The target is 9562_t:CDS:1 from Paraglomus.

Target sequence: MEKWSSREDKALVKLYSVCGFQWITISHMLGTKSAYQCAQRWRNALQPGINTNSFTLFEREAVKELYCIHGARWSRISSCLPGRTPEMVKAVWEQMQAEERIRVQMSIQKLLN

Starting nanobody binder, numbered sequentially along the chain: QVQLVESGGGLVQAGGSLRLSCAASGRTVSDYPMGWFRQAPGKEREFVAVVLRSYPGTDYAHSVKGRFTISRDNAKNTVYLQMNSLKPEDTAVYYCAVFEASLRGGGPSYWGQGTQVTVSS

Every structure and binding effect here is a computational prediction, and none has been measured.

## Round 1: Around target Glu65

Binder Pro33 rests against target Glu65, Ser54 hydrogen-bonds to that same glutamate, and Leu52 packs against target Leu66. Does P33R+L52V+S54H weaken or strengthen predicted binding?

Result: It weakens it. The variant cannot be placed reliably on the target, so no contacts explain the loss. Offering arginine to a nearby glutamate is apparently not enough to carry this combination.

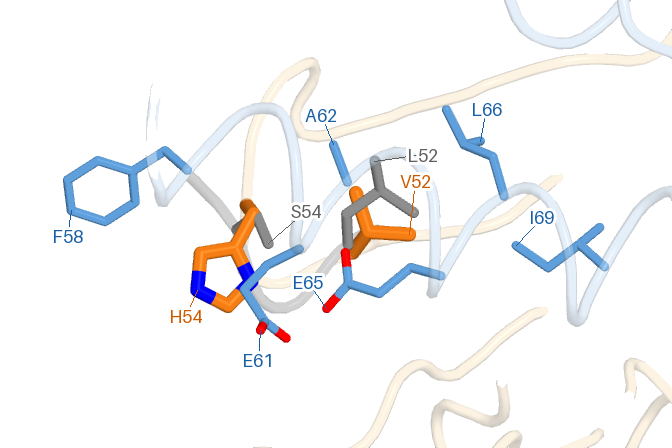
S54H and L52V near target Glu65 and Leu66, with old side chains gray, new ones orange and target residues blue. Only one of the repeated predictions is pictured each time, with dashes for its possible hydrogen bonds; some don't hold up in repeat predictions, and the text doesn't count them.

## Round 2: Side chains of CDR3

In the binder's CDR3 loop, Phe99 contacts target Cys68 and Ile69, Ala101 meets target Lys64 and Glu65, and Leu103 lies against target Lys64, Met96, Gln97 and Glu100. How would you characterise the impact of F99L+A101K+L103F on the bound state?

Result: The modelled bound state is about as stable, and the starting design stays. Leu99 keeps the same partners, while Lys101 only grazes target Lys64. Phe103 adds target Trp93 but lacks the leucine's backbone hydrogen bond to Gln97, so gains and losses may cancel.

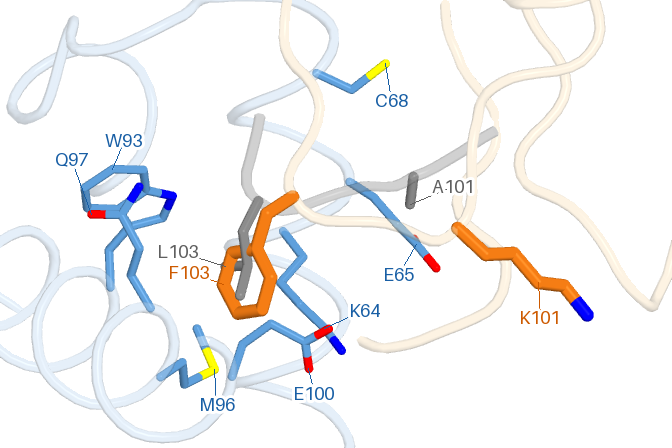
L103F and A101K with target Lys64, Trp93, Met96 and Gln97.

## Round 3: Larger residues in two loops

Binder Leu52 touches target Leu66, Ser102 skims target Lys64, Tyr67 and Cys68, and Gly107 shares a backbone hydrogen bond with that cysteine. Would L52W+S102M+G107Y be a step backward?

Result: Yes, predicted binding worsens greatly. No dependable binding arrangement emerges. All three residues grow, so crowding is plausible, though no single edit can be blamed.

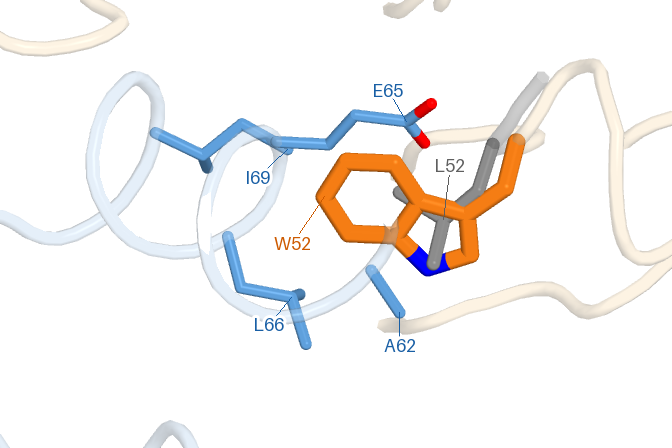
L52W, laid onto the earlier pose, beside target Ala62, Leu66 and Ile69.

## Round 4: The arginine in CDR2

Binder Arg53 forms a salt bridge with target Glu61, and its backbone hydrogen-bonds to target Glu65. True or false: relative to the running best, R53I would favor binding.

Result: False; it is predicted to disfavor binding strongly. The binder's position becomes uncertain after this one edit. Isoleucine probably suits the acidic patch poorly because it has neither arginine's positive charge nor its reach.

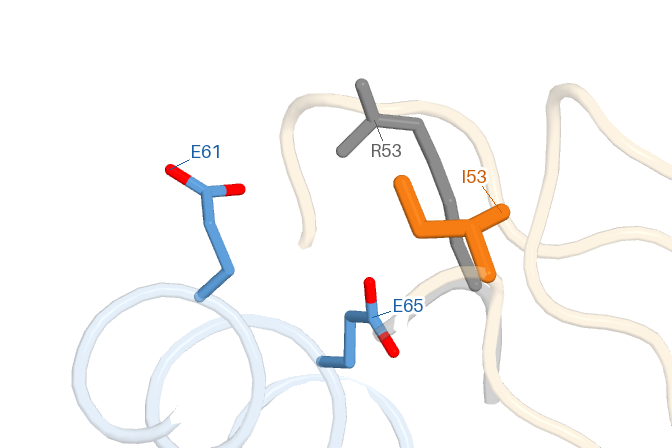
R53I, laid onto the earlier pose, with target Glu61 and Glu65.

## Round 5: Proline at position 53

Binder Leu52 meets target Leu66, Arg53 engages target Glu61 and Glu65, and Phe99 covers target Cys68 and Ile69. Is the L52V+R53P+F99L variant predicted to be the better binder?

Result: No, predicted worse. Its contacts cannot be read with confidence. Proline removes both a positive charge and a backbone hydrogen-bond donor, which makes R53P a reasonable suspect beside the glutamates.

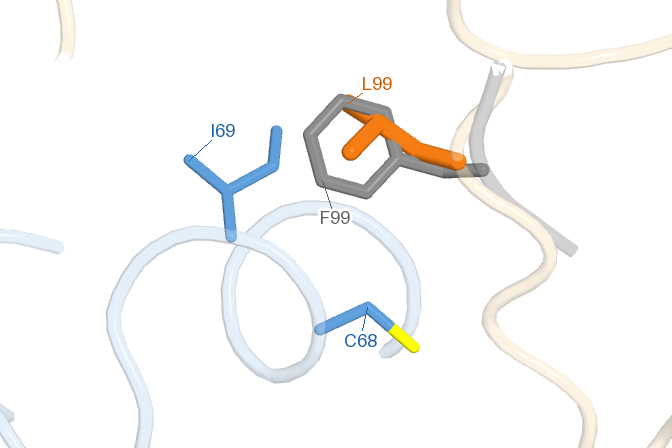
F99L, laid onto the earlier pose, with target Cys68 and Ile69.

## Round 6: Polar replacements

Binder Leu52 sits against target Leu66, Tyr55 brushes target Phe58, and Ala101 contacts target Lys64 and Glu65. Does the L52R+Y55N+A101D variant bind more tightly than the running best?

Result: No; computed binding is far weaker. There is no trustworthy complex to inspect. Charge placed against a leucine could be costly, as could aspartate beside target Glu65.

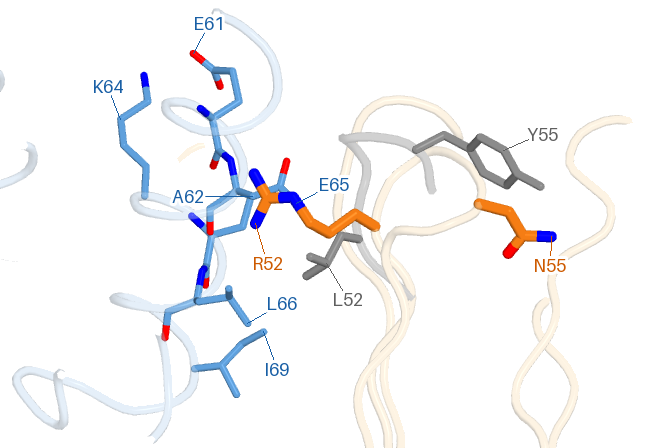
L52R and Y55N, laid onto the earlier pose, near target Glu61, Glu65 and Leu66.

## Round 7: Leucine in CDR1

Binder Pro33 lies against target Glu65. Does P33L weaken or strengthen predicted binding?

Result: It strengthens it, and P33L enters the running best. Leu33 still touches target Glu65, and binder Asp59 gains contact with target Leu66. Binder Arg53 loses its salt bridge to target Glu61, and Gly107 its hydrogen bond to target Cys68. These contacts do not readily explain the gain; leucine may fill the space better or relax the backbone.

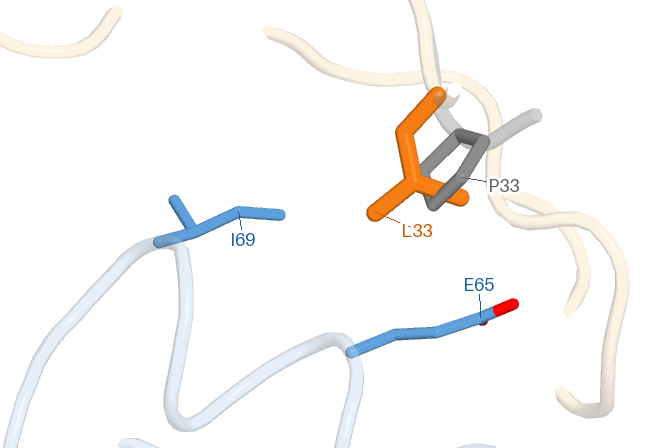
P33L with target Glu65 and Ile69.

## Round 8: Reshaping CDR3

Binder Phe99 covers target Cys68 and Ile69, Ala101 now rests on target Lys64, and Gly107 only grazes the cysteine. How would you characterise the impact of F99I+A101H+G107I on the bound state?

Result: The modelled bound state is destabilised, and its geometry is uncertain. Isoleucine branches close to the backbone, so two of them might restrict the loop awkwardly, although the histidine could also contribute.

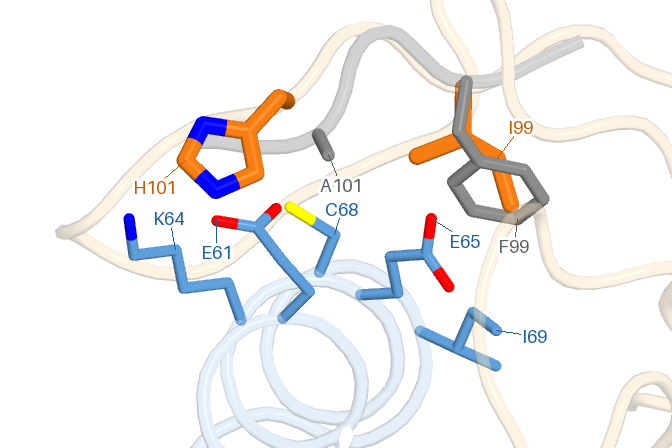
A101H and F99I near target Lys64, Cys68 and Ile69.

## Round 9: Proline at position 107

Binder Gly107 has just a glancing contact with target Cys68. Would G107P be a step backward?

Result: No, in the prediction it is more like standing still, and the edit is not kept. Pro107 makes no lasting target contact. Elsewhere, binder Arg53 gains a salt bridge with target Glu65, while Ser54 loses its packing against target Ala62. The loop seems to tolerate a rigid residue here.

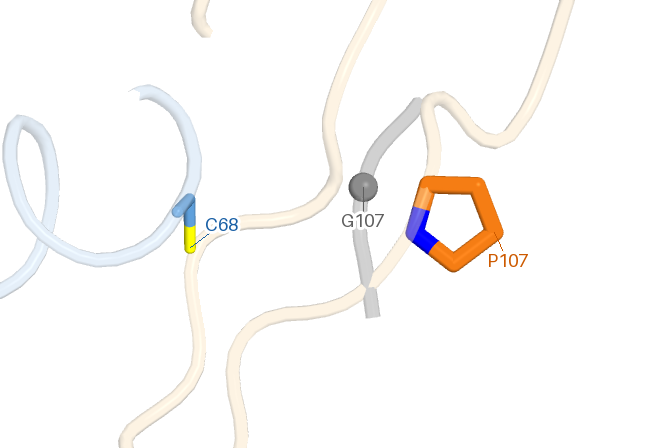
G107P beside target Cys68.

## Round 10: Rings in all three loops

Binder Leu33 and Leu52 both touch target Glu65, with Leu52 also reaching target Leu66. Binder Ser102 skims target Lys64, Tyr67 and Cys68. True or false: L33W+L52F+S102H would favor binding over the running best.

Result: False; it is expected to disfavor binding heavily. The variant finds no convincing placement. Rigid rings may be too bulky where the leucines lie against the target helix.

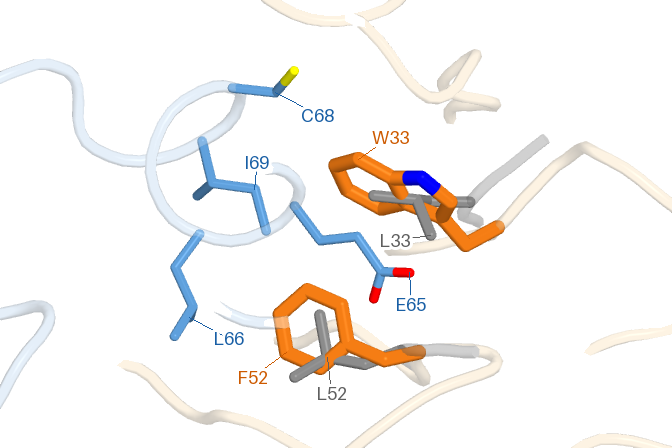
L52F and L33W with target Glu65, Leu66, Cys68 and Ile69.

## Round 11: Aspartate at position 54

Binder Ser54 nestles against target Glu61 and Ala62, hydrogen-bonding to the alanine's backbone and to target Glu65. Binder Pro56 contacts target Cys80, and Gly105 brushes target Tyr67 and Cys68. Is S54D+P56I+G105L predicted to give the better binder?

Result: No, predicted far worse. The interface is left unresolved. Repulsion between Asp54 and the target glutamates is a likely contributor, though replacing a proline and a glycine could also reshape the loops.

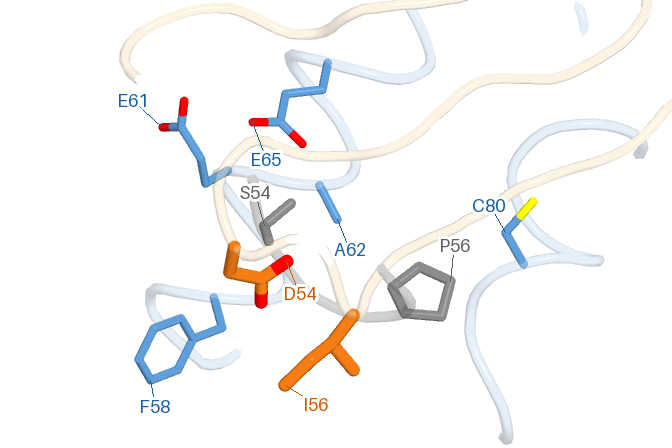
S54D and P56I, laid onto the earlier pose, near target Glu61, Glu65 and Cys80.

## Round 12: Replacing two acids

Binder Asp59 forms a salt bridge with target Arg76, hydrogen-bonds to His70 and touches Leu66. Binder Glu100 grazes target Cys68, and Ala101 meets target Lys64. Does the D59W+E100M+A101Y variant bind more tightly than the running best?

Result: No; predicted binding is much weaker, with no reliable docking position. Tryptophan cannot replace aspartate's charge pairing with target Arg76, which may account for part of the loss.

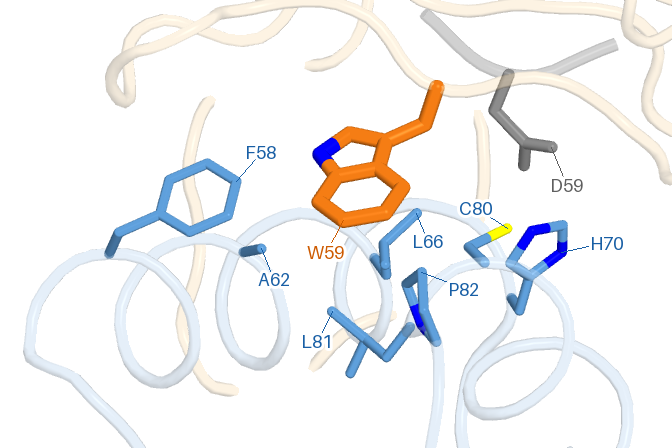
D59W among target Leu66, His70, Cys80 and Leu81.

## Round 13: Alanine at position 59

Binder Leu33 contacts target Glu65, Asp59 engages target Leu66, His70 and Arg76, and Phe99 covers target Cys68 and Ile69. Does L33I+D59A+F99M weaken or strengthen predicted binding?

Result: It weakens it greatly. New contacts cannot be assigned. Two edits preserve hydrophobic character, so suspicion falls on the lost carboxylate, but this combination does not isolate it.

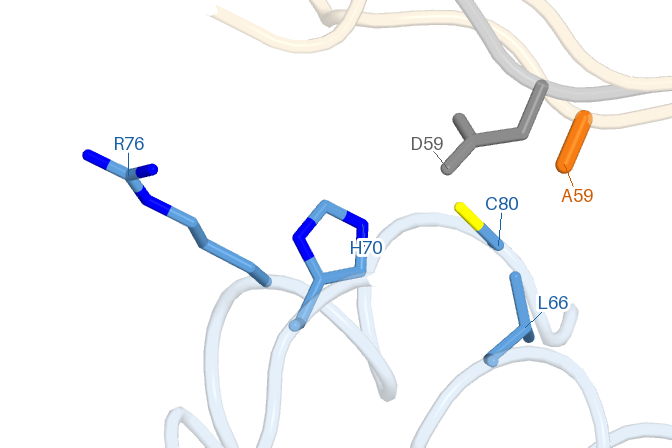
D59A with target Leu66, His70, Arg76 and Cys80.

## Round 14: Glutamate at position 59

Binder Ser54 hydrogen-bonds to target Ala62 and Glu65, Pro56 touches target Cys80, and Asp59 pairs with target His70 and Arg76. How would you characterise the impact of S54G+P56L+D59E on the bound state?

Result: The computed bound state is severely destabilised, and the binder's orientation is unclear. Keeping the negative charge is not sufficient here. Glutamate may be too long, or the other edits may loosen CDR2.

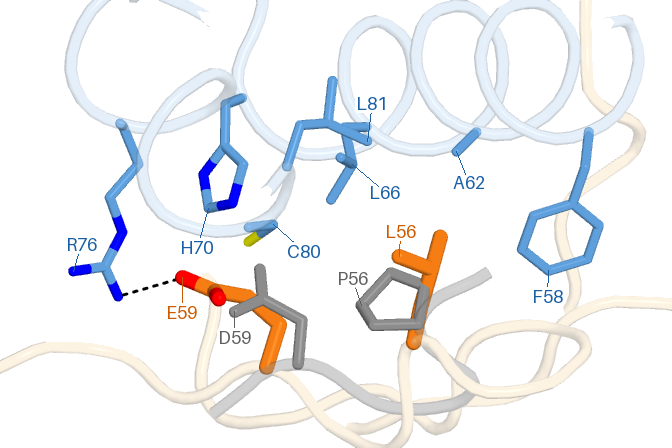
D59E and P56L near target His70, Arg76 and Cys80.

## Round 15: Leucine at position 54

Binder Thr28 and Gly57 have no consistent target partners, while Ser54 touches target Glu61 and hydrogen-bonds to target Ala62 and Glu65. Would T28P+S54L+G57A be a step backward?

Result: No, it is a predicted step forward, and all three edits join the running best. Leu54 packs against target Phe58 and Glu61, Ala57 grazes target Cys80, and Pro28 stays out of steady contact. Binder Arg53 gains salt bridges to target Glu61 and Glu65, and Leu52 reaches target Ala62, although Tyr55 and Asp59 lose contact with target Pro82 and Leu66 respectively. Hydrophobic packing and charge pairing may together outweigh the serine's hydrogen bonds.

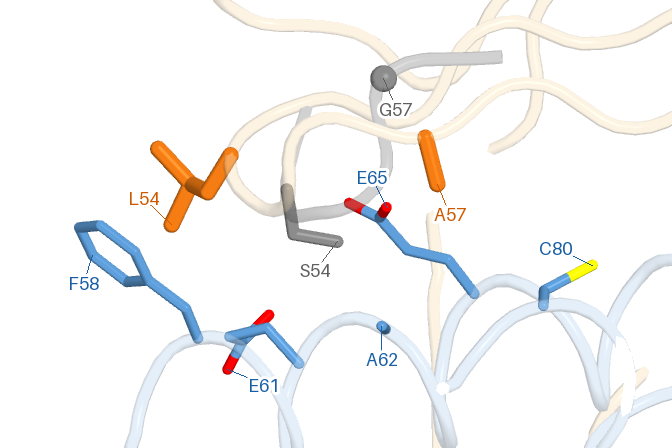
S54L and G57A with target Phe58, Glu61 and Cys80.

## Round 16: Asparagine at position 59

Binder Leu52 lies against target Ala62 and Leu66, Asp59 engages target His70, Arg76 and Cys80, and Ala101 touches target Glu65. True or false: relative to the running best, L52V+D59N+A101I would favor binding.

Result: False; modelled binding is strongly disfavored. No well-defined complex results. Asparagine has roughly aspartate's shape without its charge, so a lost salt bridge is plausible, alongside a poorer fit at the other two positions.

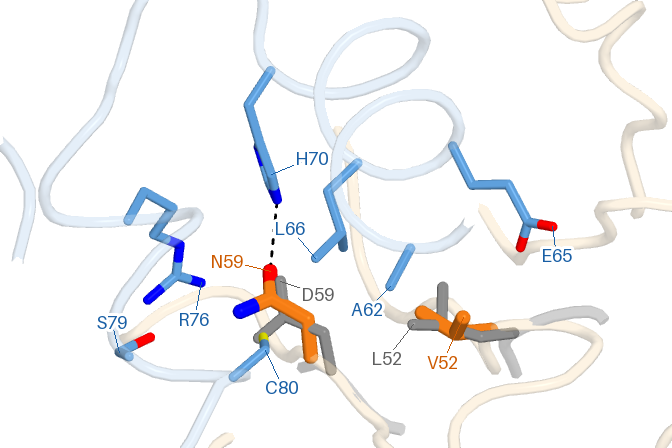
D59N and L52V near target Leu66, His70 and Arg76.

## Round 17: Adjacent prolines

Binder Met34 and Gly107 make no sustained target contact, and Gly106 only brushes target Cys68. Is the M34A+G106P+G107P variant predicted to be the better binder?

Result: Yes, predicted better, and it becomes the running best. Pro107 and Leu33 now pack against target Cys68, while Ala34 and Pro106 have no steady partners. Binder Arg104 gains contact with target Glu100, and Leu103 trades packing against target Gln97 for a backbone hydrogen bond to it. The prolines may hold CDR3 in a useful shape. Since G107P alone changed little earlier, the gain probably depends on its companions or the altered background.

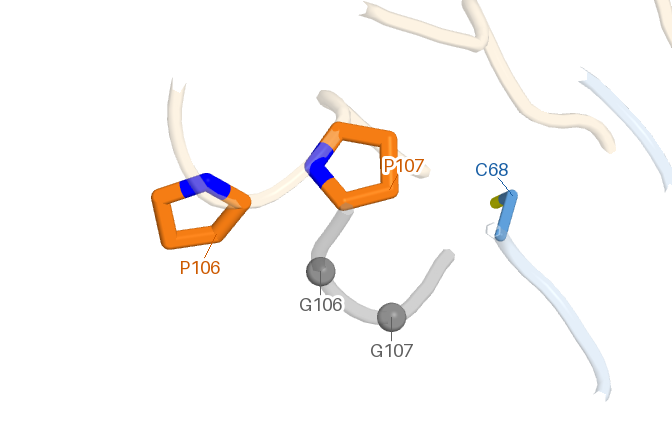
G107P and G106P beside target Cys68, with the old binder laid onto the new pose.

## Round 18: Serine at position 54

Binder Leu54 rests against target Phe58. Does the L54S variant, which restores the original residue, bind more tightly than the running best?

Result: No; predicted binding is weaker, so leucine stays. Ser54 touches target Glu61 and regains the hydrogen bond to Glu65, but gives up Phe58. This single edit suggests that covering the aromatic ring is worth more here than a hydrogen bond that water could also supply.

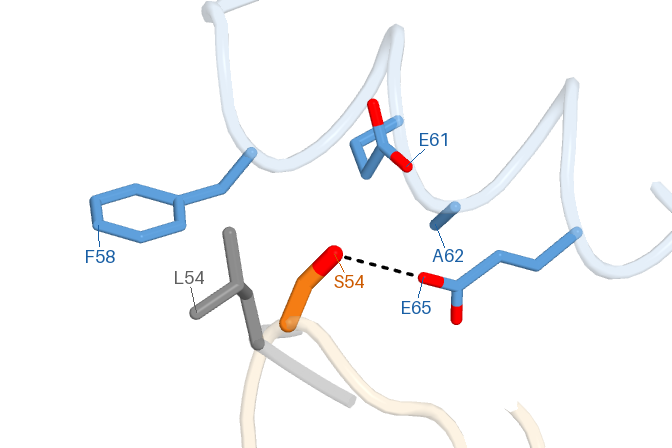
L54S with target Phe58, Glu61, Ala62 and Glu65.

## Round 19: A more polar CDR3

Binder Phe99 and Pro107 both contact target Cys68, with Phe99 also covering target Ile69. Binder Leu103 lies among target Lys64, Trp93, Met96 and Glu100, its backbone bonded to target Gln97. Does F99S+L103T+P107E weaken or strengthen predicted binding?

Result: It weakens it. Ser99 scarcely reaches target Cys68, and Glu107 has no stable contact. Thr103 keeps much of the packing but loses target Glu100 and the hydrogen bond to Gln97. Reduced hydrophobic coverage is the likely cost.

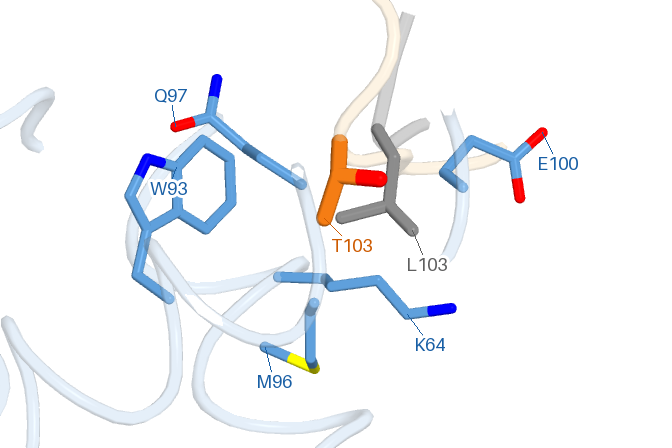
L103T among target Lys64, Trp93, Met96, Gln97 and Glu100.

## The resulting design

The overall best carries T28P+P33L+M34A+S54L+G57A+G106P+G107P. It is predicted to bind far better than the starting design, with a confidently modelled interface.

Its sequence: QVQLVESGGGLVQAGGSLRLSCAASGRPVSDYLAGWFRQAPGKEREFVAVVLRLYPATDYAHSVKGRFTISRDNAKNTVYLQMNSLKPEDTAVYYCAVFEASLRGPPPSYWGQGTQVTVSS

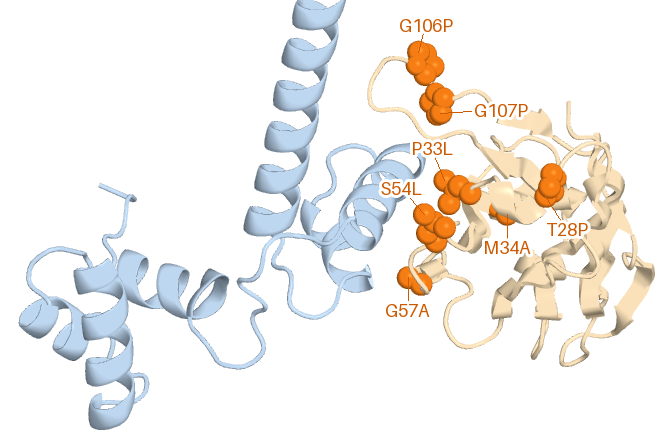
The whole final complex, with the target pale blue, the binder pale orange and side chains that differ from the start as orange spheres.

## What this target wants

The predictions favor hydrophobic coverage of the target helix running from Phe58 to His70. Leucines at binder positions 33, 52 and 54 supply it, together with Phe47, Val50, Tyr55, Phe99 and Pro107, while Leu103 reaches target Trp93 and Met96. Single edits support leucine over proline at 33 and over serine at 54.

They also favor matched charges around that packing: binder Arg53 against target Glu61 and Glu65, and binder Asp59 against target Arg76 and His70. Binder Arg104 adds a salt bridge to target Glu100, though it lies near the like charge of target Arg103. The case for Arg53 includes a single edit, whereas every replacement of Asp59 fares far worse in the company of other edits.

The predictions argue against removing the charges at 53 and 59. More tentatively, because the evidence comes from combined edits, they disfavor large rings at 33 and 52, a shorter or charged residue at 52, an acid at 54, and polar replacements for the hydrophobic contacts of CDR3.